Mutations in a minibinder against adenine phosphoribosyltransferase

The target was a bacterial adenine phosphoribosyltransferase.

Target sequence: MMDAVRARIRDVPDFPKKGIVFKDITPVLSDPHTFREVIDAFVGRWKGERVDKVIGIESRGFIFAAPIAYALGAGFTIVRKPGKLPWETIREVYALEYGEGALELHIDAIGPGDRVLVVDDVLATGGTAGAAGRLVARQGAELLGYSFLAELSFLNGARQLGHAKVHSLLTF

Starting binder sequence: MSLLLLQVSRKSDPDDIEYKEIEADIDDDPDEGAKFRFGGEVYNPWNEEDMKDFNYTIYLLSDD

The two are predicted to dock like this:
Amino acid sequence: MMDAVRARIRDVPDFPKKGIVFKDITPVLSDPHTFREVIDAFVGRWKGERVDKVIGIESRGFIFAAPIAYALGAGFTIVRKPGKLPWETIREVYALEYGEGALELHIDAIGPGDRVLVVDDVLATGGTAGAAGRLVARQGAELLGYSFLAELSFLNGARQLGHAKVHSLLTF
Amino acid sequence: MSLLLLQVSRKSDPDDIEYKEIEADIDDDPDEGAKFRFGGEVYNPWNEEDMKDFNYTIYLLSDD
């Protein structure tokens, strides 16, 4: 059960500016018991599957994707906002309430026959996660599913992720 | 770019709560690019005049 993990997520009022409430996960990360509990839960969901690559979504998704990949015997790779990755990339756009966002992936990060897990810290509307899934499909790889630390279920982001499996440690 | 969640309702109809996902660079001028739609109109959550008739809370969910 994730009660200790939920309890350690810190609300920081007026950060980085007055009027904003920051959801700070660093108390979860710095405590060896809650950090182990989180990583073990992620790994446990996919143990027994052949996982070739784990994609972390920028930037806090990197924190979880790397140890998950290590524990599963998979490669770790990343997607980032436009202009952050050097060298050759492919790009997927997604809709925002106002405007568009996008994610980029190196052209050689994944390929046909790879079985791929996508990881991030938060599932909100599913825009960024959905874009990551489309990048996987464009490279001819198989999307196994998604893992998130926290899901904002009232936003129904899982609907944006199609038929893929969605695994969330905490639901709000 | 940071992921923000705006919880918002009109003061005249406070039970009609909507949630808006916004991506913005909050290290720069917040007036640039940080907008949402409500009732067919576009508002800037950092603009006091735009927000005067709303109850709202801004959460920072993911920081870059």

All structures and binding effects described here were predicted by computation, and none was measured in a laboratory.

1. The first candidate, Arg37→Gln/Leu60→Tyr, was predicted to bind more weakly than the starting binder, which remained the parent sequence. In the binder's fifth strand, Leu60 had made backbone-to-backbone hydrogen bonds with the target's Val21 and Lys23. Tyr60 still rested against target Pro16 and Phe22 but lost the bond to Lys23, perhaps because its larger ring disturbed the strand pairing. Gln37, in the third strand, kept a backbone hydrogen bond to target Glu97 and added contact with Tyr98. Neither mutation was tested alone.

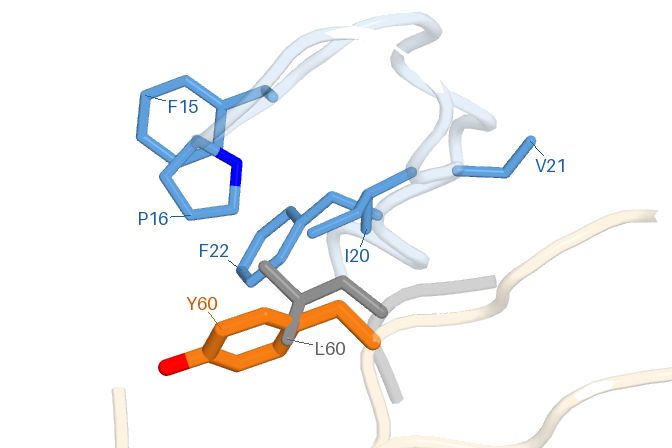
Leu60→Tyr, with the old side chain in gray, the new one in orange, and target residues including Pro16, Val21 and Phe22 in blue. These views use one predicted model apiece and draw its polar contacts as dashes; only those that persist from model to model count as bonds in the text.

2. Glu21→Leu, in the binder's second strand, was predicted to diminish binding. Glutamate had both touched the target's Thr125 and hydrogen-bonded to it. Leucine, whose side chain cannot form hydrogen bonds, instead lay against target Leu96 and paired its backbone with that of Glu97. Binder Leu60 also lost its bond to target Lys23. The new contacts apparently did not make up for those surrendered.

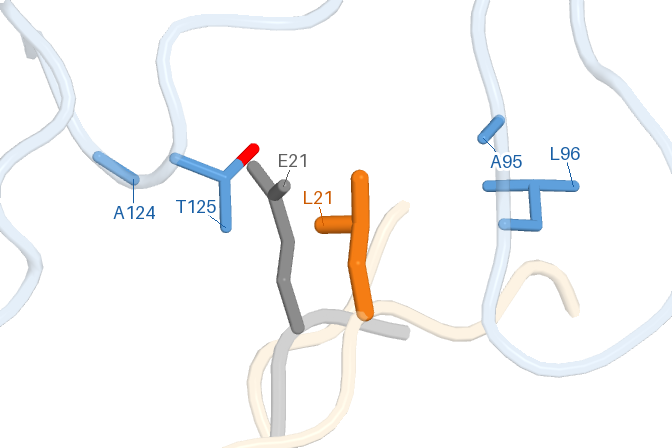
Glu21→Leu beside the target's Leu96, Ala124 and Thr125.

3. With Arg37→Leu, the binder was predicted to bind more tightly. Arginine had contacted the target's Glu97 through a backbone hydrogen bond, without forming a salt bridge despite their opposite charges. Leucine replaced that bond with packing against the same residue. Even a charged residue such as glutamate has a short hydrocarbon stem, which may have suited a branched, nonpolar neighbor. This candidate became the parent sequence.

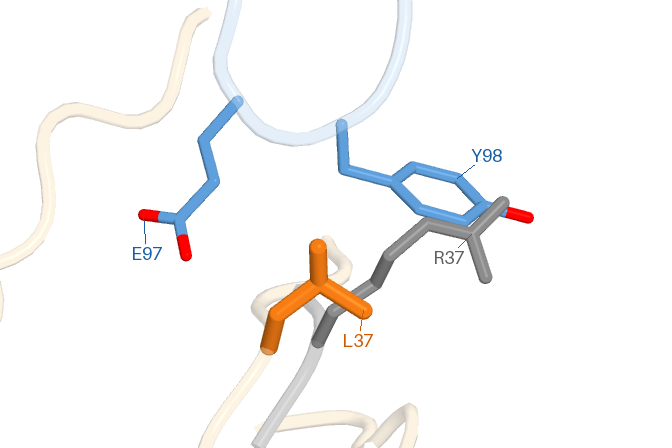
Arg37→Leu with the target's Glu97 and Tyr98.

4. Leu61→Tyr, in the fifth strand, was predicted to diminish binding relative to the new parent sequence. Tyrosine preserved leucine's contact with target Lys23 and its backbone hydrogen bond to Arg60, and also reached Val122 and Leu152. Elsewhere, binder Glu21 lost contact with target Ala124. The contacts did not clearly explain the result, and showed that touching more of the target need not improve a design.

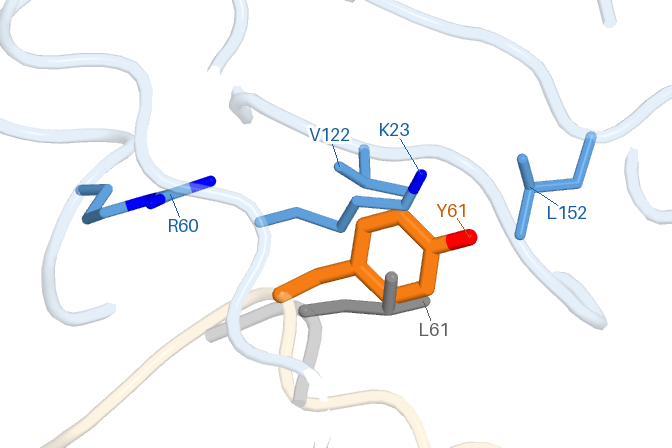
Leu61→Tyr among the target's Lys23, Arg60, Val122 and Leu152.

5. The Glu21→His/Pro30→Phe candidate was predicted to bind far more weakly. His21 still hydrogen-bonded to the target's Thr125 but lacked glutamate's contact with Ala124. In a binder loop, Pro30 had only grazed target Lys17, and phenylalanine found no stable partner. Removing the charge at position 21 or the backbone restraint of proline could have been costly, but the modest contact changes did not account for so large a drop.

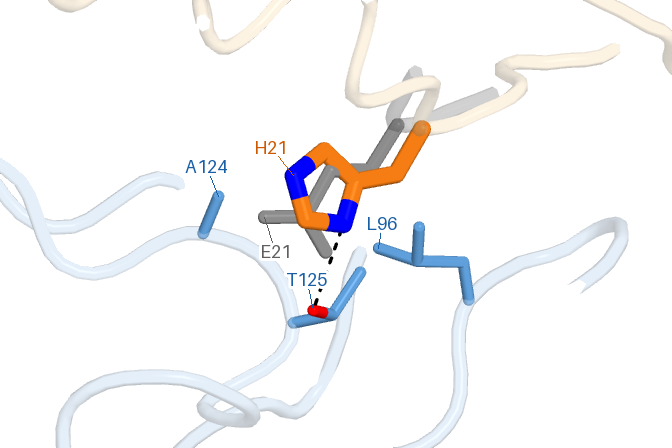
Glu21→His near the target's Leu96, Ala124 and Thr125.

6. Together, Tyr19→Val/Leu37→Met were predicted to diminish binding. Val19, in the second strand, retained tyrosine's contact with target Phe154 and added Leu155, while Met37 lay against Glu97 as leucine had. However, Leu5 in the binder's first strand lost its contact with target Phe154. A small valine may have covered this hydrophobic patch less well than an aromatic ring, although the flexible methionine could also have been responsible.

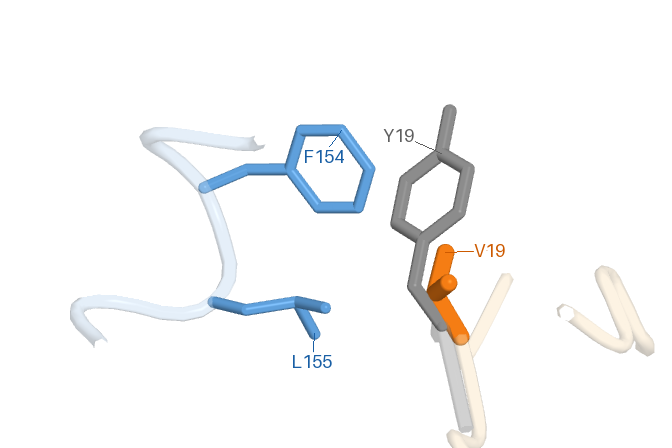
Tyr19→Val beside the target's Phe154 and Leu155.

7. Ile26→Met/Tyr59→Trp gave a candidate predicted to bind much more weakly. The loop residue Met26 kept isoleucine's contacts with target Pro16 and Lys17, adding contact with Ile20 and a backbone hydrogen bond to Lys17. In the fifth strand, Tyr59 had spanned target Val21 and Lys23, whereas tryptophan touched only Val21. Binder Leu5, Glu21 and Glu23 also lost contacts, suggesting a wider shift in fit that could not be assigned to either mutation.

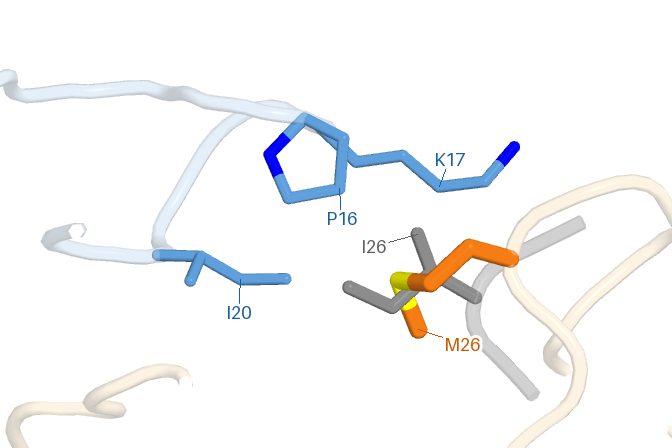
Ile26→Met with the target's Pro16, Lys17 and Ile20.

8. The charge reversal Lys20→Glu was predicted to diminish binding. From the binder's second strand, lysine had formed a salt bridge with the target's Glu97. Glutamate removed that attraction and brought two negative charges close together. Because this mutation was made alone, the exchange of attraction for repulsion was the simplest explanation.

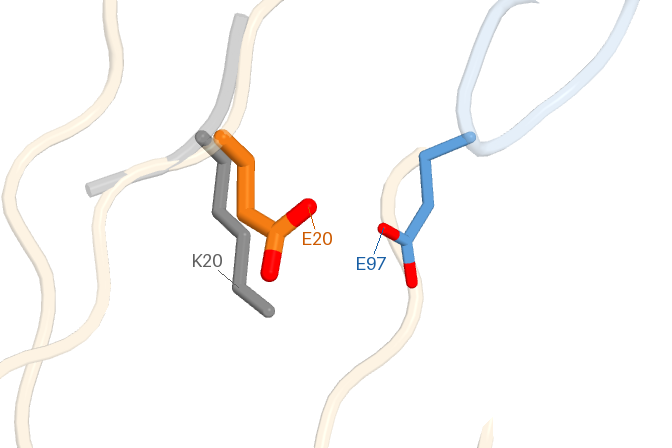
Lys20→Glu next to the target's Glu97.

9. A binder carrying Lys20→Tyr was predicted to bind more weakly than the parent sequence. Tyrosine leaned against target Glu97 but could not reproduce the salt bridge, and binder Leu37 lost its contact with that glutamate. Since a neutral replacement also fared poorly, avoiding repulsion seemed insufficient, and lysine's positive charge probably contributed in its own right.

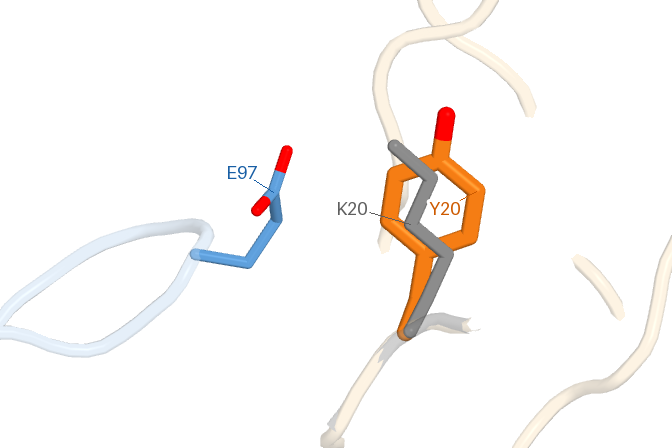
Lys20→Tyr next to the target's Glu97.

10. The loop mutation Pro30→Ser was predicted to diminish binding. Proline had made only a glancing contact with target Lys17, and serine made no lasting one. Farther away, binder Leu60 lost its backbone bond to target Lys23, and binder Leu5 moved from target Phe154 to Leu155. Proline restricts backbone motion, so it may have helped indirectly by holding the loop in shape.

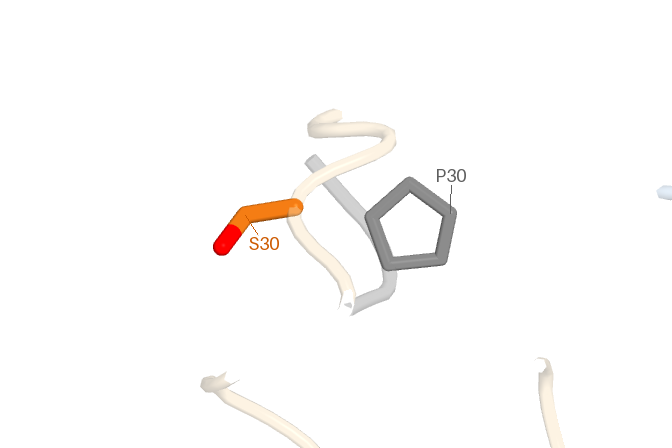
Pro30→Ser, with the old binder laid onto the new pose and no target residue near enough to be drawn.

11. Asp63→Glu, at the end of the fifth strand, was predicted to leave binding essentially unchanged. Aspartate had scarcely reached the target's Phe22 and Ser59, whereas Glu63 made a backbone hydrogen bond to Ser59. Binder Ser62 gained a hydrogen bond to target Asp121, but binder Asp64 lost its bond to the backbone of target Ser59. These changes may have offset each other, and the parent sequence was retained.

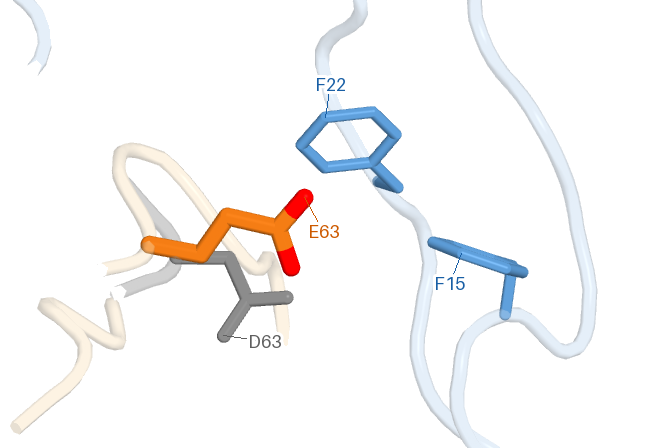
Asp63→Glu with the target's Phe15 and Phe22.

12. The candidate with Lys20→His/Leu61→Tyr was predicted to bind more weakly. Histidine, usually uncharged at neutral pH, traded the salt bridge with target Glu97 for a hydrogen bond and packing. Tyr61 again reached target Val122 and Leu152, but this time lost the backbone bond to Arg60. Both mutations may have contributed, since Tyr61 and other replacements of Lys20 had been unfavorable on their own.

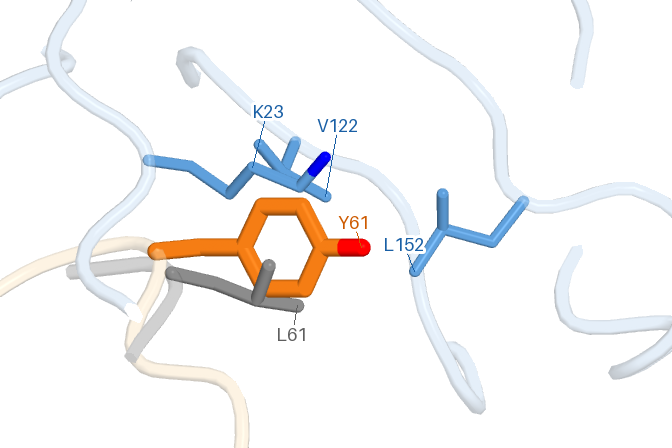
Leu61→Tyr beside the target's Lys23, Val122 and Leu152.

13. Thr57→Gln/Asp63→Glu, both in the fifth strand, were predicted to boost binding. Thr57 had only brushed the target's Val21, while the longer glutamine hydrogen-bonded to the backbone of target Gly19. Glu63 again made its backbone bond to target Ser59. Because Asp63→Glu alone had been neutral in the same parent sequence, the gain probably came from Gln57, by itself or in concert with Glu63. Both mutations joined Leu37 in the new parent sequence.

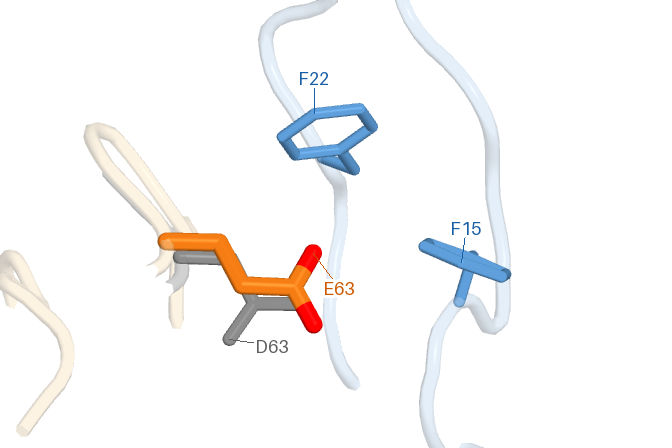
Asp63→Glu near the target's Phe15 and Phe22.

14. Lys35→Glu/Leu37→Met were predicted to diminish binding sharply. In the loop before the third strand, Glu35 rested on target Tyr98 as lysine had, while Met37 exchanged packing against Glu97 for a backbone hydrogen bond. Binder Leu3, Leu5 and Glu21 lost contact with target Val122, Leu152 and Ala124, respectively. An added negative charge near the target loop bearing Glu97 may have been unfavorable, but its effect could not be separated from that of methionine.

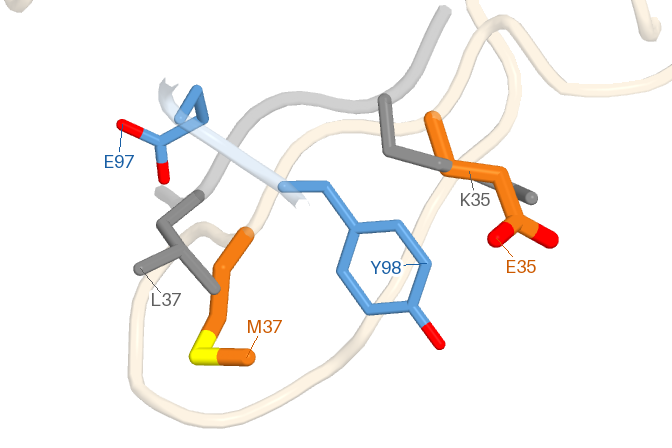
Lys35→Glu/Leu37→Met with the target's Glu97 and Tyr98.

15. With Leu37→Val/Trp46→Phe, the candidate was predicted to bind more tightly. Val37 maintained leucine's contact with target Glu97 and added Tyr98. Phe46, in a binder loop, met target Ile20 just as the larger tryptophan had. Valine's branching close to the backbone suits a strand and may have improved the fit, although neither mutation was isolated. Both were carried into the parent sequence.

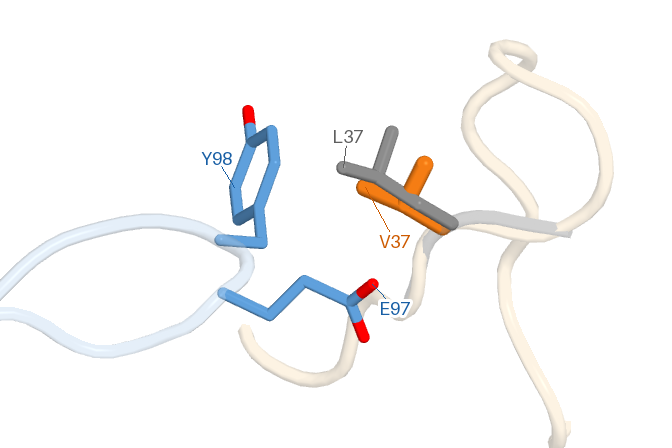
Leu37→Val beside the target's Glu97 and Tyr98.

16. The Ile58→Tyr/Tyr59→Ser candidate was predicted to bind far more weakly. In the parent sequence, Ile58 had lain against target Ile20 and paired its backbone with Val21, while Tyr59 had covered target Val21 and Lys23. The candidate could not be placed reliably on the target, so its contacts were unknown. Added bulk at position 58 or the missing ring at 59 might have upset the docking of the fifth strand.

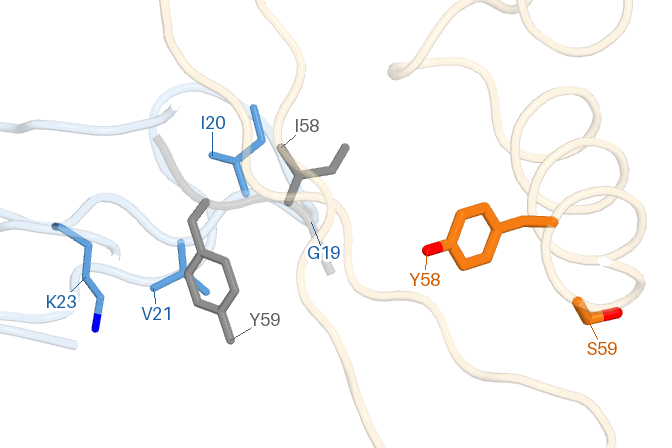
Ile58→Tyr/Tyr59→Ser laid onto the earlier design's pose, with the target's Gly19, Ile20, Val21 and Lys23.

17. Tyr19→Val/Glu63→Met were predicted to diminish binding, and the parent sequence stood. Val19 again touched target Leu155 as well as Phe154. Met63 lost the backbone hydrogen bond to target Ser59 and only skimmed that residue and Phe15, while binder Glu21 lost its bond to the backbone of target Thr125. The missing hydrogen bonds offered one explanation. Val19 had appeared in two unfavorable candidates, but never alone, so its part remained uncertain.

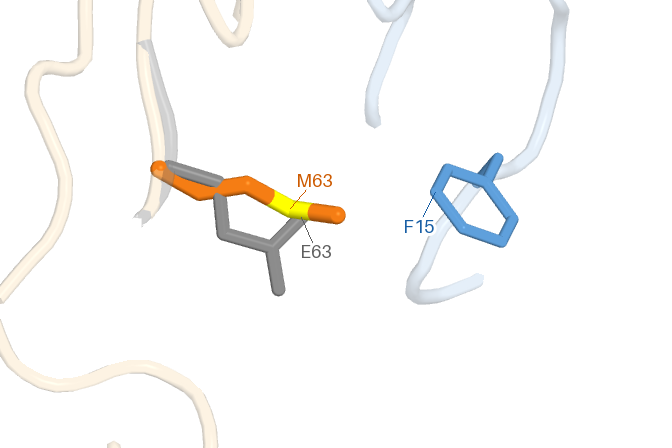
Glu63→Met near the target's Phe15.

The best design overall was candidate 15, which differed from the start by Arg37→Val/Trp46→Phe/Thr57→Gln/Asp63→Glu. It was predicted to bind far more tightly than the starting binder, and its interface was modelled with confidence.

Final binder sequence: MSLLLLQVSRKSDPDDIEYKEIEADIDDDPDEGAKFVFGGEVYNPFNEEDMKDFNYQIYLLSED

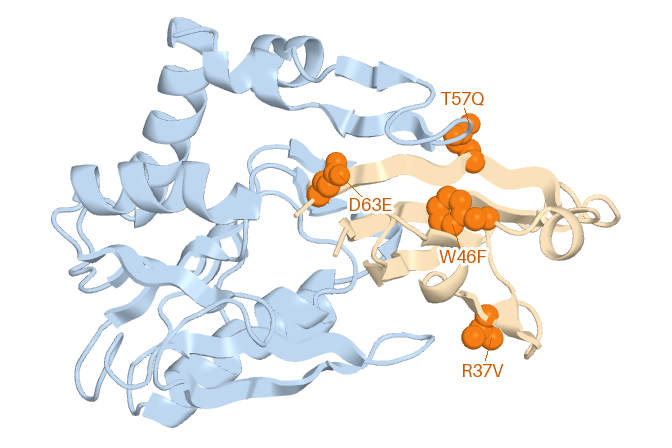
The whole final complex, with the target in pale blue, the binder in pale orange, and side chains that differ from the start as orange spheres.

The predictions favored a binder whose fifth strand paired with the target's Val21 and Lys23 through the backbones of Ile58 and Leu60. Along that strand, they preferred aliphatic side chains at 58, 60 and 61, tyrosine at 59, and a glutamine at 57 able to reach the backbone of target Gly19. Aspartate and glutamate served about equally at binder position 63.

Around the target's Glu97 and Tyr98, the predictions favored a positive lysine at binder position 20 and a branched, nonpolar residue at 37. Glutamate was preferred at binder position 21, where it hydrogen-bonded to target Thr125. The best design also placed binder Leu5 and Tyr19 against target Phe154, and binder Ile26 and Phe46 against target Ile20. Its Glu23 formed a salt bridge with target Lys81, although that position was never varied.

The single mutations argued against removing the binder's Lys20, Glu21 or Pro30, or enlarging Leu61 to tyrosine. Paired mutations argued, less directly, against replacing Tyr19 or Tyr59, or introducing tyrosine at 58 or 60, glutamate at 35, or methionine at 37. Overall, the predictions favored intact strand pairing and well-matched polar partners over larger side chains that simply touched more of the target.